# Tuning a minibinder against a Streptomyces DUF3558 domain-containing protein

Target sequence: MVLIMAGCSAEPSVPSMPKNVCWGVFASSSVAPLLPNGDTAKVENDRPIDVFGSERSTYCAVRIDGNSRFVAWAELRRSGKGTDWNHAARTFGSHIEAGDEAFVWDGAAASVFLCERPDLPRGLALPPSAKYIELELTADRSPKTQQTRDVLTTLMKQYVQFAKRDLKCRN

Starting binder: MSKEPLYVRAEALIEELREDYGLPPNTIQAMEQQLDQAANAGPQSREKLSAFLAYLKKVRRDAER

In silico complex, binder last:
């Protein structure tokens, strides 16, 4: 057998991933610091980012050895308050400049912003109050360090920029 | 003292469901019991809390329809 194995060429620490992940938003090299070592990586995209459709939420996950280790969530909300994460984020994290309000804490970041789409018809499928976009990033096995928070902050800024563009927000 | 962030989030979401979406008291009580069960699951607690939070988010999404 060739020396390649003896030269530590197995590079088994981080499995191969596409150059960009999650709707093309994130360079895989930017996500890699958030990921544990493993043998296999798989990117799972649920649906396109368009949360104004009937499902009102979507996600992308990077799985390492079958476990979701990085998840990007998007959800259409009627509230811009970030009720479920805001209290925890204020307790454990710090503000970041993204969207209308955003925070980063160990292993996570969240943002909320108003997305005006007056062109969309309103009714049972899309009530008038459904106009806030919540984005969340989680990396449940990432190091609890400032470097990790800085990575998540950068990724959240990229995510917000992408979402505003792709959701065609008119505000 | 130092509560798990996932616990704090689930607690807040249960309160949102009660206050803003008016879920019945019996439903809220069951959710509070499920939260306690997940939080007390020992080595599995973080995984169970994460799954429970996802479930609560789905309930909220359905209520916002």
């Amino acid at each position: 057998m060739v020396l390649i194995m003896a030269g530590c060429s197995a590079e088994p620490s981080v499995p191969s991933m596409p150059k960009n992940v999650c709707w093309g938003v994130f360079a895989s090299s930017s996500v890699a610091p958030l990921l544990p070592n493993g043998d296999t990586a798989k990117v799972e995209n649920d649906r396109p980012i368009d949360v104004f459709g009937s499902e009102r939420s979507t996600y992308c996950a990077v799985r390492i050895d079958g476990n979701s280790r990085f998840v990007a969530w998007a959800e259409l909300r009627r509230s811009g308050k970030g009720t479920d994460w805001n209290h925890a984020a204020r307790t454990f994290g710090s503000h970041i400049e993204a969207g209308d309000e955003a925070f980063v804490w160990d292993g996570a970041a969240a943002s909320v912003f108003l997305c005006e789409r007056p062109d969309l018809p309103r009714g049972l499928a899309l009530p008038p109050s459904a106009k806030y976009i919540e984005l969340e990033l989680t990396a449940d096995r990432s190091p609890k360090t400032q470097q990790t928070r800085d990575v998540l902050t950068t990724l959240m800024k990229q995510y917000v920029q992408f979402a505003k563009r792709d959701l065609k927000c008119r505000n | 003292m130092s509560k798990e962030p996932l616990y704090v989030r689930a607690e807040a979401l249960i309160e949102e469901l009660r206050e803003d979406y008016g879920l019945p008291p019996n439903t809220i009580q069951a959710m509070e019991q499920q939260l306690d069960q997940a939080a007390n699951a020992g080595p599995q607690s973080r995984e169970k809390l994460s799954a429970f939070l996802a479930y609560l988010k789905k309930v909220r999404r359905d209520a916002e329809r």

All structures and effects on binding below were predicted by computer, not measured.

## Proline 5 to serine, valine 8 to isoleucine, arginine 9 to methionine

In the binder's first helix, Pro5 touched target Phe92 and Val8 touched Ala88. Arg9 lay against Asp84, Trp85 and Ala88, forming salt bridges with Asp84 and Glu136. Benchmarked against the starting design, this variant ranked higher for predicted binding and became the template.

Ser5 kept Phe92, Ile8 added His87 and Phe92, and Met9 gave up the salt bridges but reached Trp105. Better packing on this aromatic patch probably helped, though no swap was isolated.

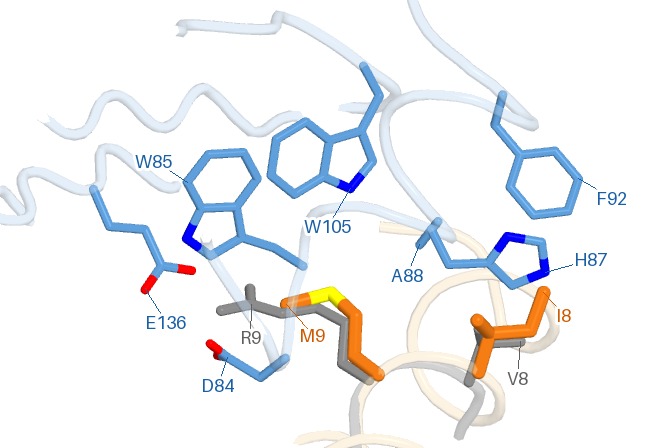
Arginine 9 to methionine and valine 8 to isoleucine near target Trp85, Phe92 and Trp105, with old side chains gray, new ones orange and target residues blue. The close-ups each come from a single predicted structure, whose polar contacts are dashed; the text goes by what most predictions agree on, which may be fewer bonds.

## Methionine 9 to isoleucine, glutamate 16 to glutamine, arginine 61 to lysine

Met9 packed against the target's Trp85 and Trp105, Glu16 paired with Arg77, and Arg61, on helix 3, touched Glu75. These swaps sharply impaired predicted binding.

The model could not place the binder reliably. Branching at position 9 or the lost charge at 16 might have been responsible.

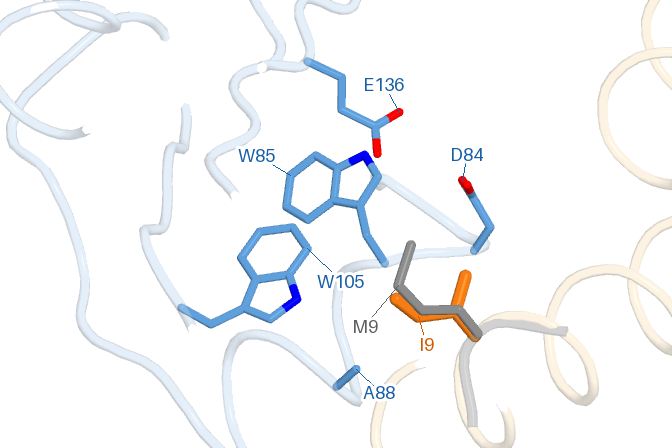
Methionine 9 to isoleucine, overlaid on the earlier pose, near target Trp85 and Trp105.

## Methionine 1 to tyrosine, glutamate 16 to tyrosine, glutamate 64 to tryptophan

Met1 contacted target Trp105 and Asp106, while both glutamates formed salt bridges with Arg77. Carrying three new aromatics, the binder had a far weaker modelled interaction than the template.

No dependable pose emerged. Replacing both of Arg77's acidic partners with bulky rings was a plausible cause.

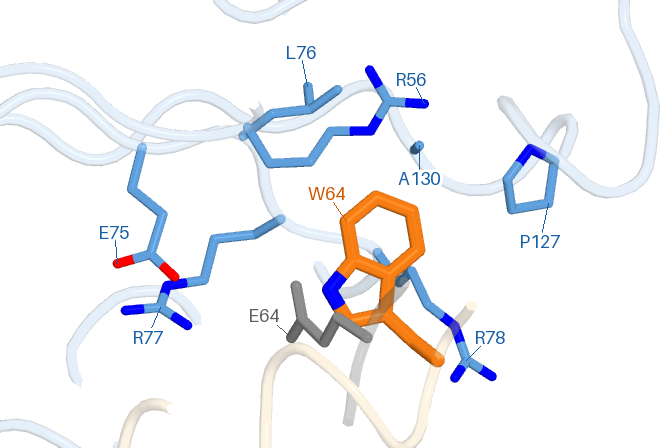
Glutamate 64 to tryptophan near target Glu75, Arg77 and Arg78.

## Leucine 13 to isoleucine, arginine 18 to lysine, lysine 58 to leucine

Leu13 touched target Asp84, whereas Arg18 and Lys58 had no consistent partners. With these swaps, binding rose, per the model, and the variant became the template.

Ile13 stayed on Asp84 and Lys18 remained unengaged, but Leu58 packed against Trp73, as did the binder's Lys57. Covering that ring on the target's sheet may have helped.

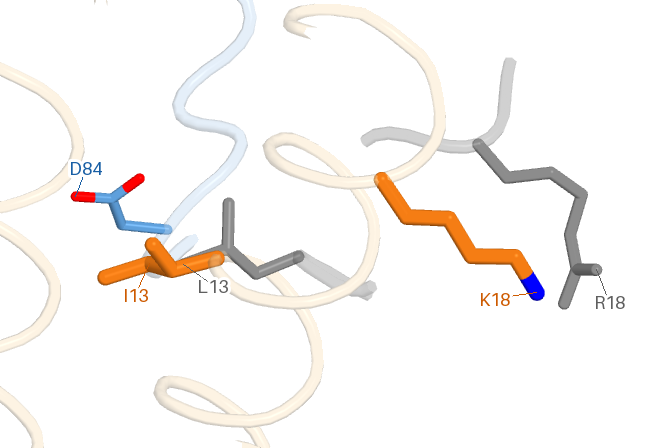
Leucine 13 to isoleucine and arginine 18 to lysine, with target Asp84.

## Glutamate 47 to arginine, alanine 54 to serine, arginine 61 to glutamine

On helix 3, Glu47 paired with target Arg141 and Ala54 grazed Trp73. Arg61 bridged to Asp46 and contacted Glu55 and Ser57. Against the template, this variant ranked far lower for predicted binding.

The binder's new Arg47 found no partner, Ser54 still only grazed Trp73, and Gln61 kept just Ser57. Losing two salt bridges likely hurt.

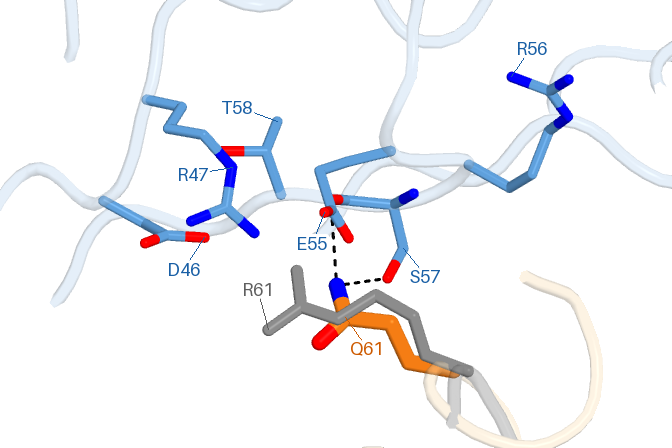
Arginine 61 to glutamine near target Asp46, Glu55 and Ser57.

## Glutamate 47 to glutamine, arginine 61 to methionine, arginine 65 to lysine

These three residues formed salt bridges with target Arg141, Asp46 and Glu55, respectively. Swapping them impaired predicted binding.

Gln47 and Lys65 only brushed their former partners, and Met61 packed on Ser57. Again, the missing ion pairs were the likely reason.

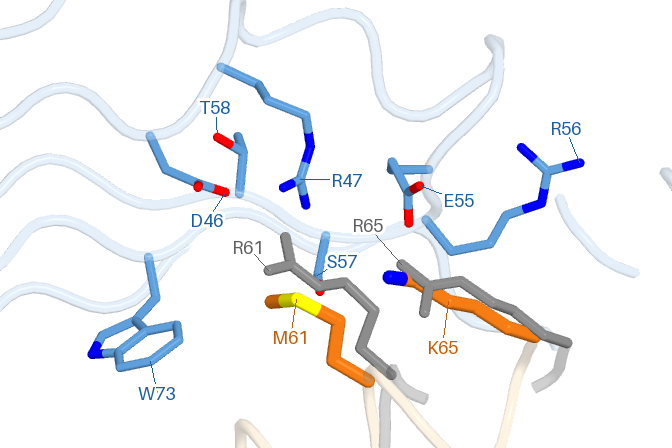
Arginine 61 to methionine and arginine 65 to lysine near target Asp46, Glu55 and Ser57.

## Lysine 57 to proline

Lys57 lay against target Trp73 and paired with Asp84 and Glu136. Carrying proline here, the binder was predicted to interact far more weakly than the template.

Its placement became uncertain. Proline removed the charge and, lacking a backbone NH, probably disrupted helix 3 too.

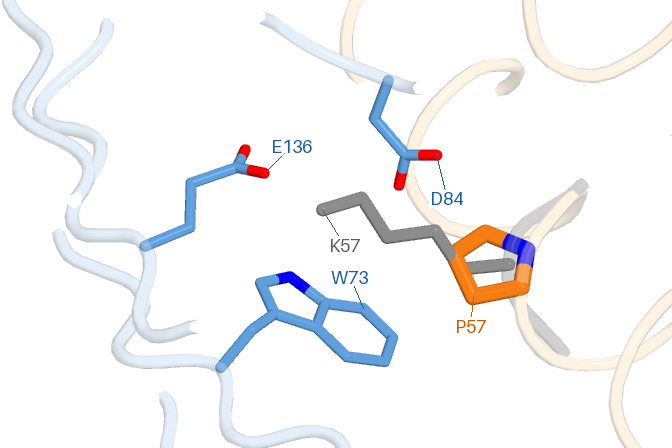
Lysine 57 to proline, overlaid on the earlier pose, near target Trp73, Asp84 and Glu136.

## Alanine 54 to isoleucine

Ala54 made only glancing contact with target Trp73. With isoleucine there, modelled binding rose, and this became the template.

Ile54 packed against Tyr59 and Val71, apparently filling hydrophobic space that a methyl group could not reach. The binder's Met1 also shifted from Trp105 toward Gly107 and Asp140.

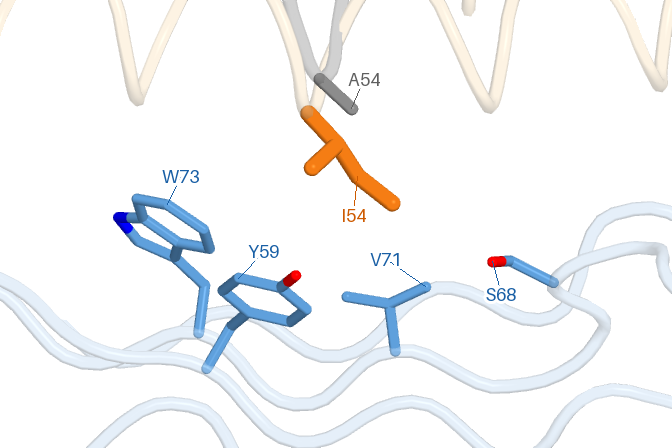
Alanine 54 to isoleucine near target Tyr59, Val71 and Trp73.

## Isoleucine 8 to valine, arginine 60 to proline, glutamate 64 to glutamine

Ile8 covered target His87, Ala88 and Phe92. Arg60 paired with Glu75 and Asp84, and Glu64 with Arg78. Compared with the template, the variant ranked far lower for predicted binding.

The model settled on no clear pose. Two charges disappeared and a proline entered helix 3, so the smaller Val8 could not be judged separately.

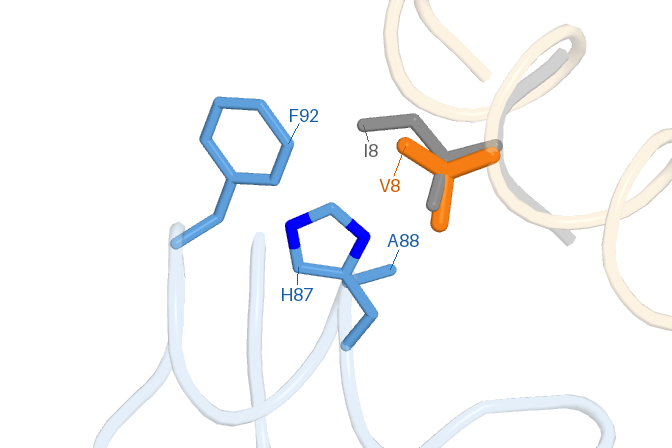
Isoleucine 8 to valine, overlaid on the earlier pose, near target His87, Ala88 and Phe92.

## Arginine 65 to asparagine

The binder's terminal Arg65 paired with target Glu55 but also sat near the target's Arg47. This swap left predicted binding about the same, and the template was kept.

Asn65 had no lasting contacts. Perhaps attraction and repulsion had roughly cancelled, or this exposed salt bridge contributed little.

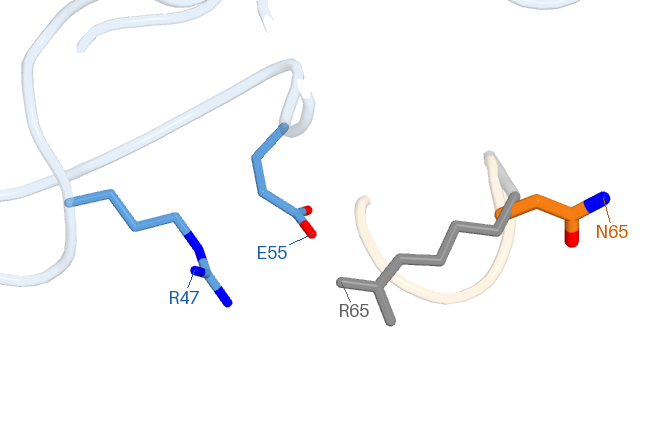
Arginine 65 to asparagine near target Arg47 and Glu55.

## Serine 5 to valine, glutamate 16 to aspartate, arginine 60 to valine

Ser5 touched target Phe92 and hydrogen-bonded to Trp105, Glu16 paired with Arg77, and Arg60 bridged Glu75 and Asp84. Carrying these swaps, the binder formed a far weaker computed interaction.

Asp16 preserved its contacts, Val5 traded the hydrogen bond for packing on Asp106, and Val60 lost its partners. Suspicion fell mainly on position 60.

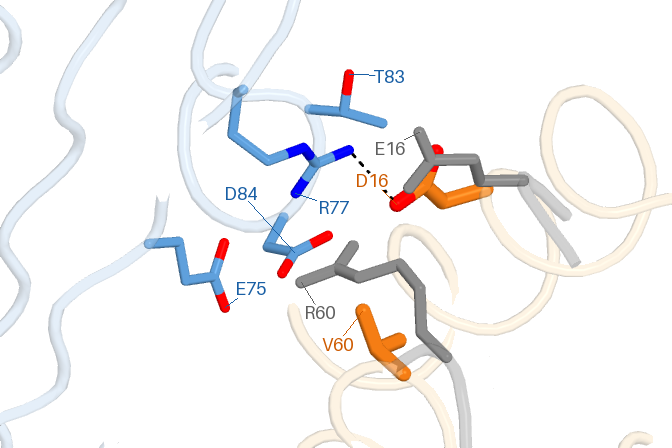
Glutamate 16 to aspartate and arginine 60 to valine near target Glu75, Arg77 and Asp84.

## Leucine 58 to glutamate

Leu58 packed against target Tyr59 and Trp73. With glutamate there, binding dropped in the model.

Glu58 scarcely reached either ring, and the binder's Pro43 and Arg46 lost contacts with target Arg141. This suggested that the aromatic pair preferred a nonpolar neighbor.

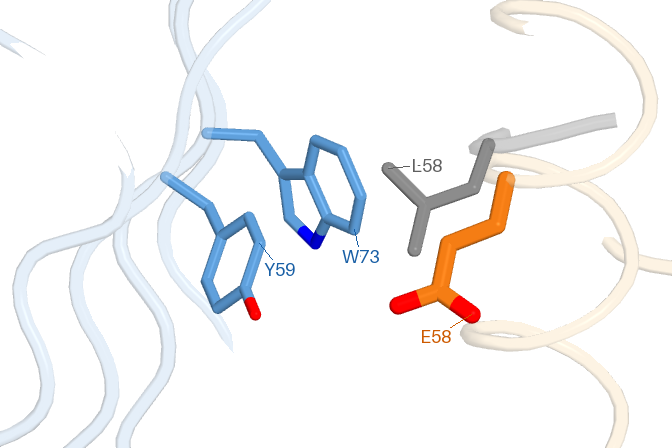
Leucine 58 to glutamate near target Tyr59 and Trp73.

## Glutamate 47 to alanine, arginine 60 to proline, arginine 65 to glutamine

Glu47 paired with target Arg69 and Arg141, Arg60 with Glu75 and Asp84, and Arg65 with Glu55. Benchmarked against the template, this variant ranked far lower for predicted binding.

No trustworthy pose was found. Since Arg65 had seemed dispensable, the other two swaps were likelier culprits.

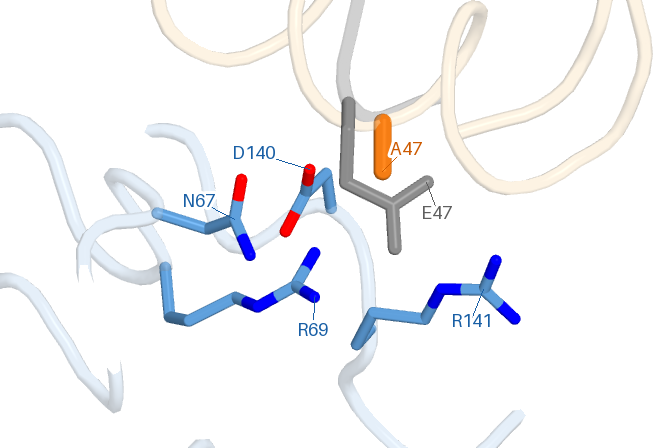
Glutamate 47 to alanine, overlaid on the earlier pose, near target Arg69 and Arg141.

## Methionine 9 to serine, isoleucine 13 to arginine, arginine 46 to glutamate

Met9 nestled against target residues including Trp85 and Trp105, Ile13 touched Asp84, and Arg46 pressed against the like-charged Arg141. These swaps greatly impaired predicted binding.

Arg13 and Glu46 gained salt bridges with Glu75 and Lys144, respectively, but Ser9 only skimmed Ala88. The new ion pairs apparently could not replace methionine's packing.

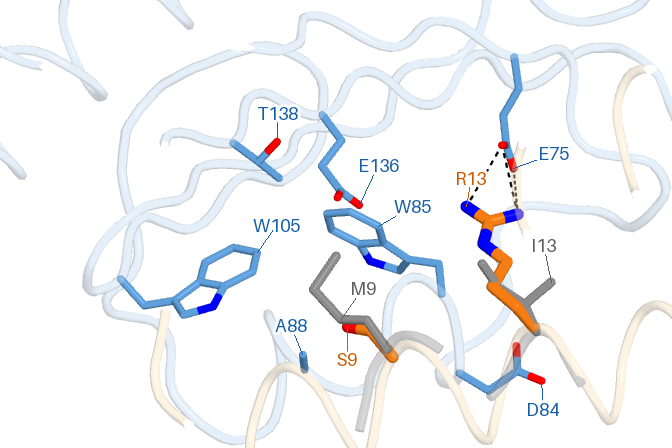
Methionine 9 to serine and isoleucine 13 to arginine near target Glu75, Trp85 and Trp105.

## Methionine 1 to isoleucine, lysine 57 to glutamine, leucine 58 to valine

Met1 lay along target Asp106 to Ala108, Thr138 and Asp140. Lys57 paired with Asp84 and Glu136, and Leu58 covered Tyr59 and Trp73. Carrying these replacements, the binder had a far weaker predicted interaction.

The pose was too uncertain to interpret. Losing the lysine's charge or shortening the hydrophobic side chains could have contributed.

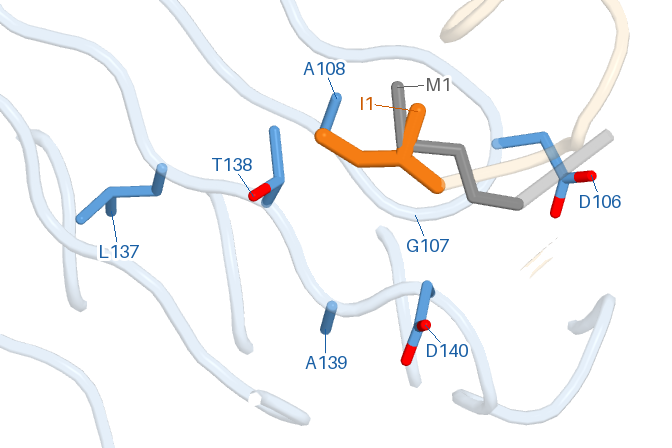
Methionine 1 to isoleucine, overlaid on the earlier pose, near target Asp106, Thr138 and Asp140.

## Alanine 12 to asparagine, lysine 57 to arginine, arginine 60 to threonine

Ala12 brushed target Thr83 and Asp84. Lys57 and Arg60 shared Asp84 and also paired with Glu136 and Glu75, respectively. With these swaps, binding fell steeply, per the model.

Asn12 reached His87, Arg57 kept Trp73 and Glu136, and Thr60 made no stable contact. Asp84 thus lost both positive partners, a likely cost.

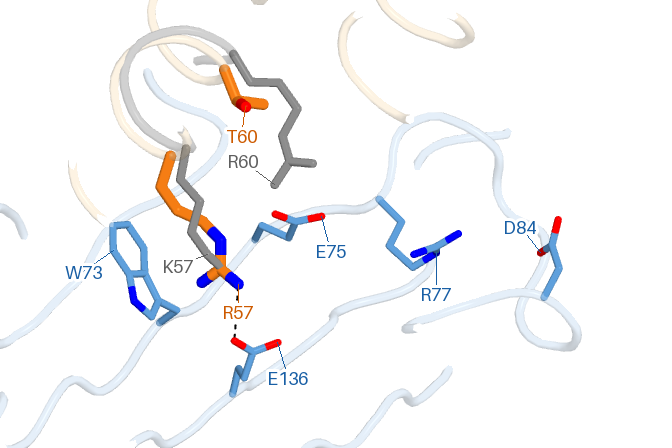
Lysine 57 to arginine and arginine 60 to threonine near target Glu75, Asp84 and Glu136.

## Arginine 60 to glutamine

Arg60 bridged target Glu75 and Asp84 despite sitting near Arg77. Against the template, this single swap ranked far lower for predicted binding.

Gln60 only grazed Glu75 and Arg77, and the binder's Ser5 and Met9 lost contacts too. Even a polar, helix-friendly replacement fell short, suggesting that arginine's charge and reach anchored the interface.

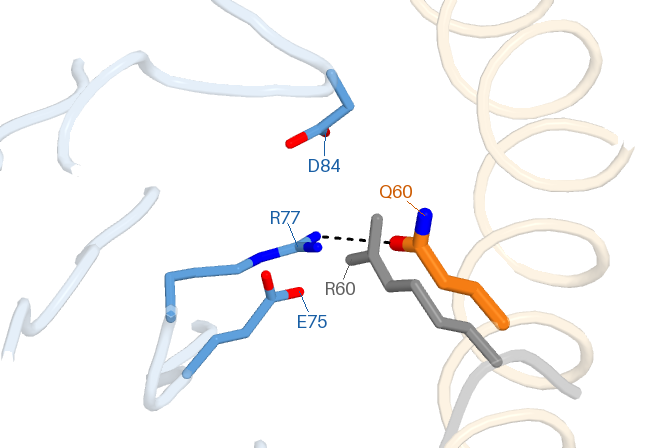
Arginine 60 to glutamine near target Glu75, Arg77 and Asp84.

## The best design and what this target wants

The best design was the template completed by alanine 54 to isoleucine, and it ranked far above the start for predicted binding. It also carried Ser5, Ile8, Met9, Ile13, Lys18 and Leu58.

Final binder: MSKESLYIMAEAIIEELKEDYGLPPNTIQAMEQQLDQAANAGPQSREKLSAFLIYLKLVRRDAER

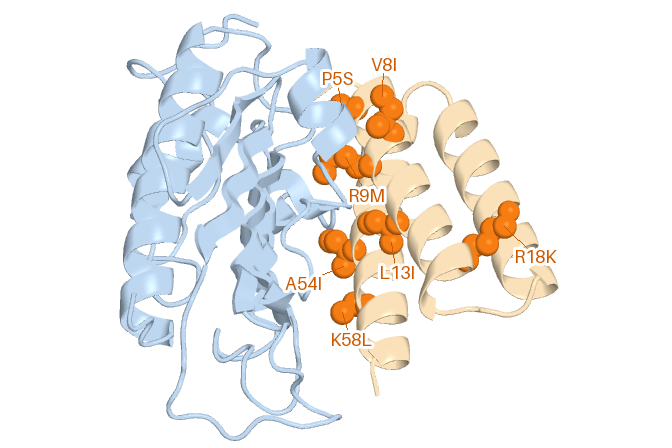
The final complex, with the target pale blue, the binder pale orange and side chains that differ from the start as orange spheres.

The predictions favored two hydrophobic patches on the binder. Ile54 and Leu58 covered target Tyr59, Val71 and Trp73, each backed by a single swap. Ile8 and Met9 covered Trp85, Ala88, Phe92 and Trp105, though they were only changed alongside other residues.

They also favored positive side chains facing the target's Glu75, Asp84 and Glu136, above all Arg60 and probably Lys57. With less direct evidence, they favored acids at binder positions 16, 47 and 64 opposite target arginines, and Arg61 opposite Asp46 and Glu55. Arg65 appeared optional.

The swaps to avoid, on these predictions, were prolines in helix 3, neutral residues at position 60, and small or charged residues in the hydrophobic patches.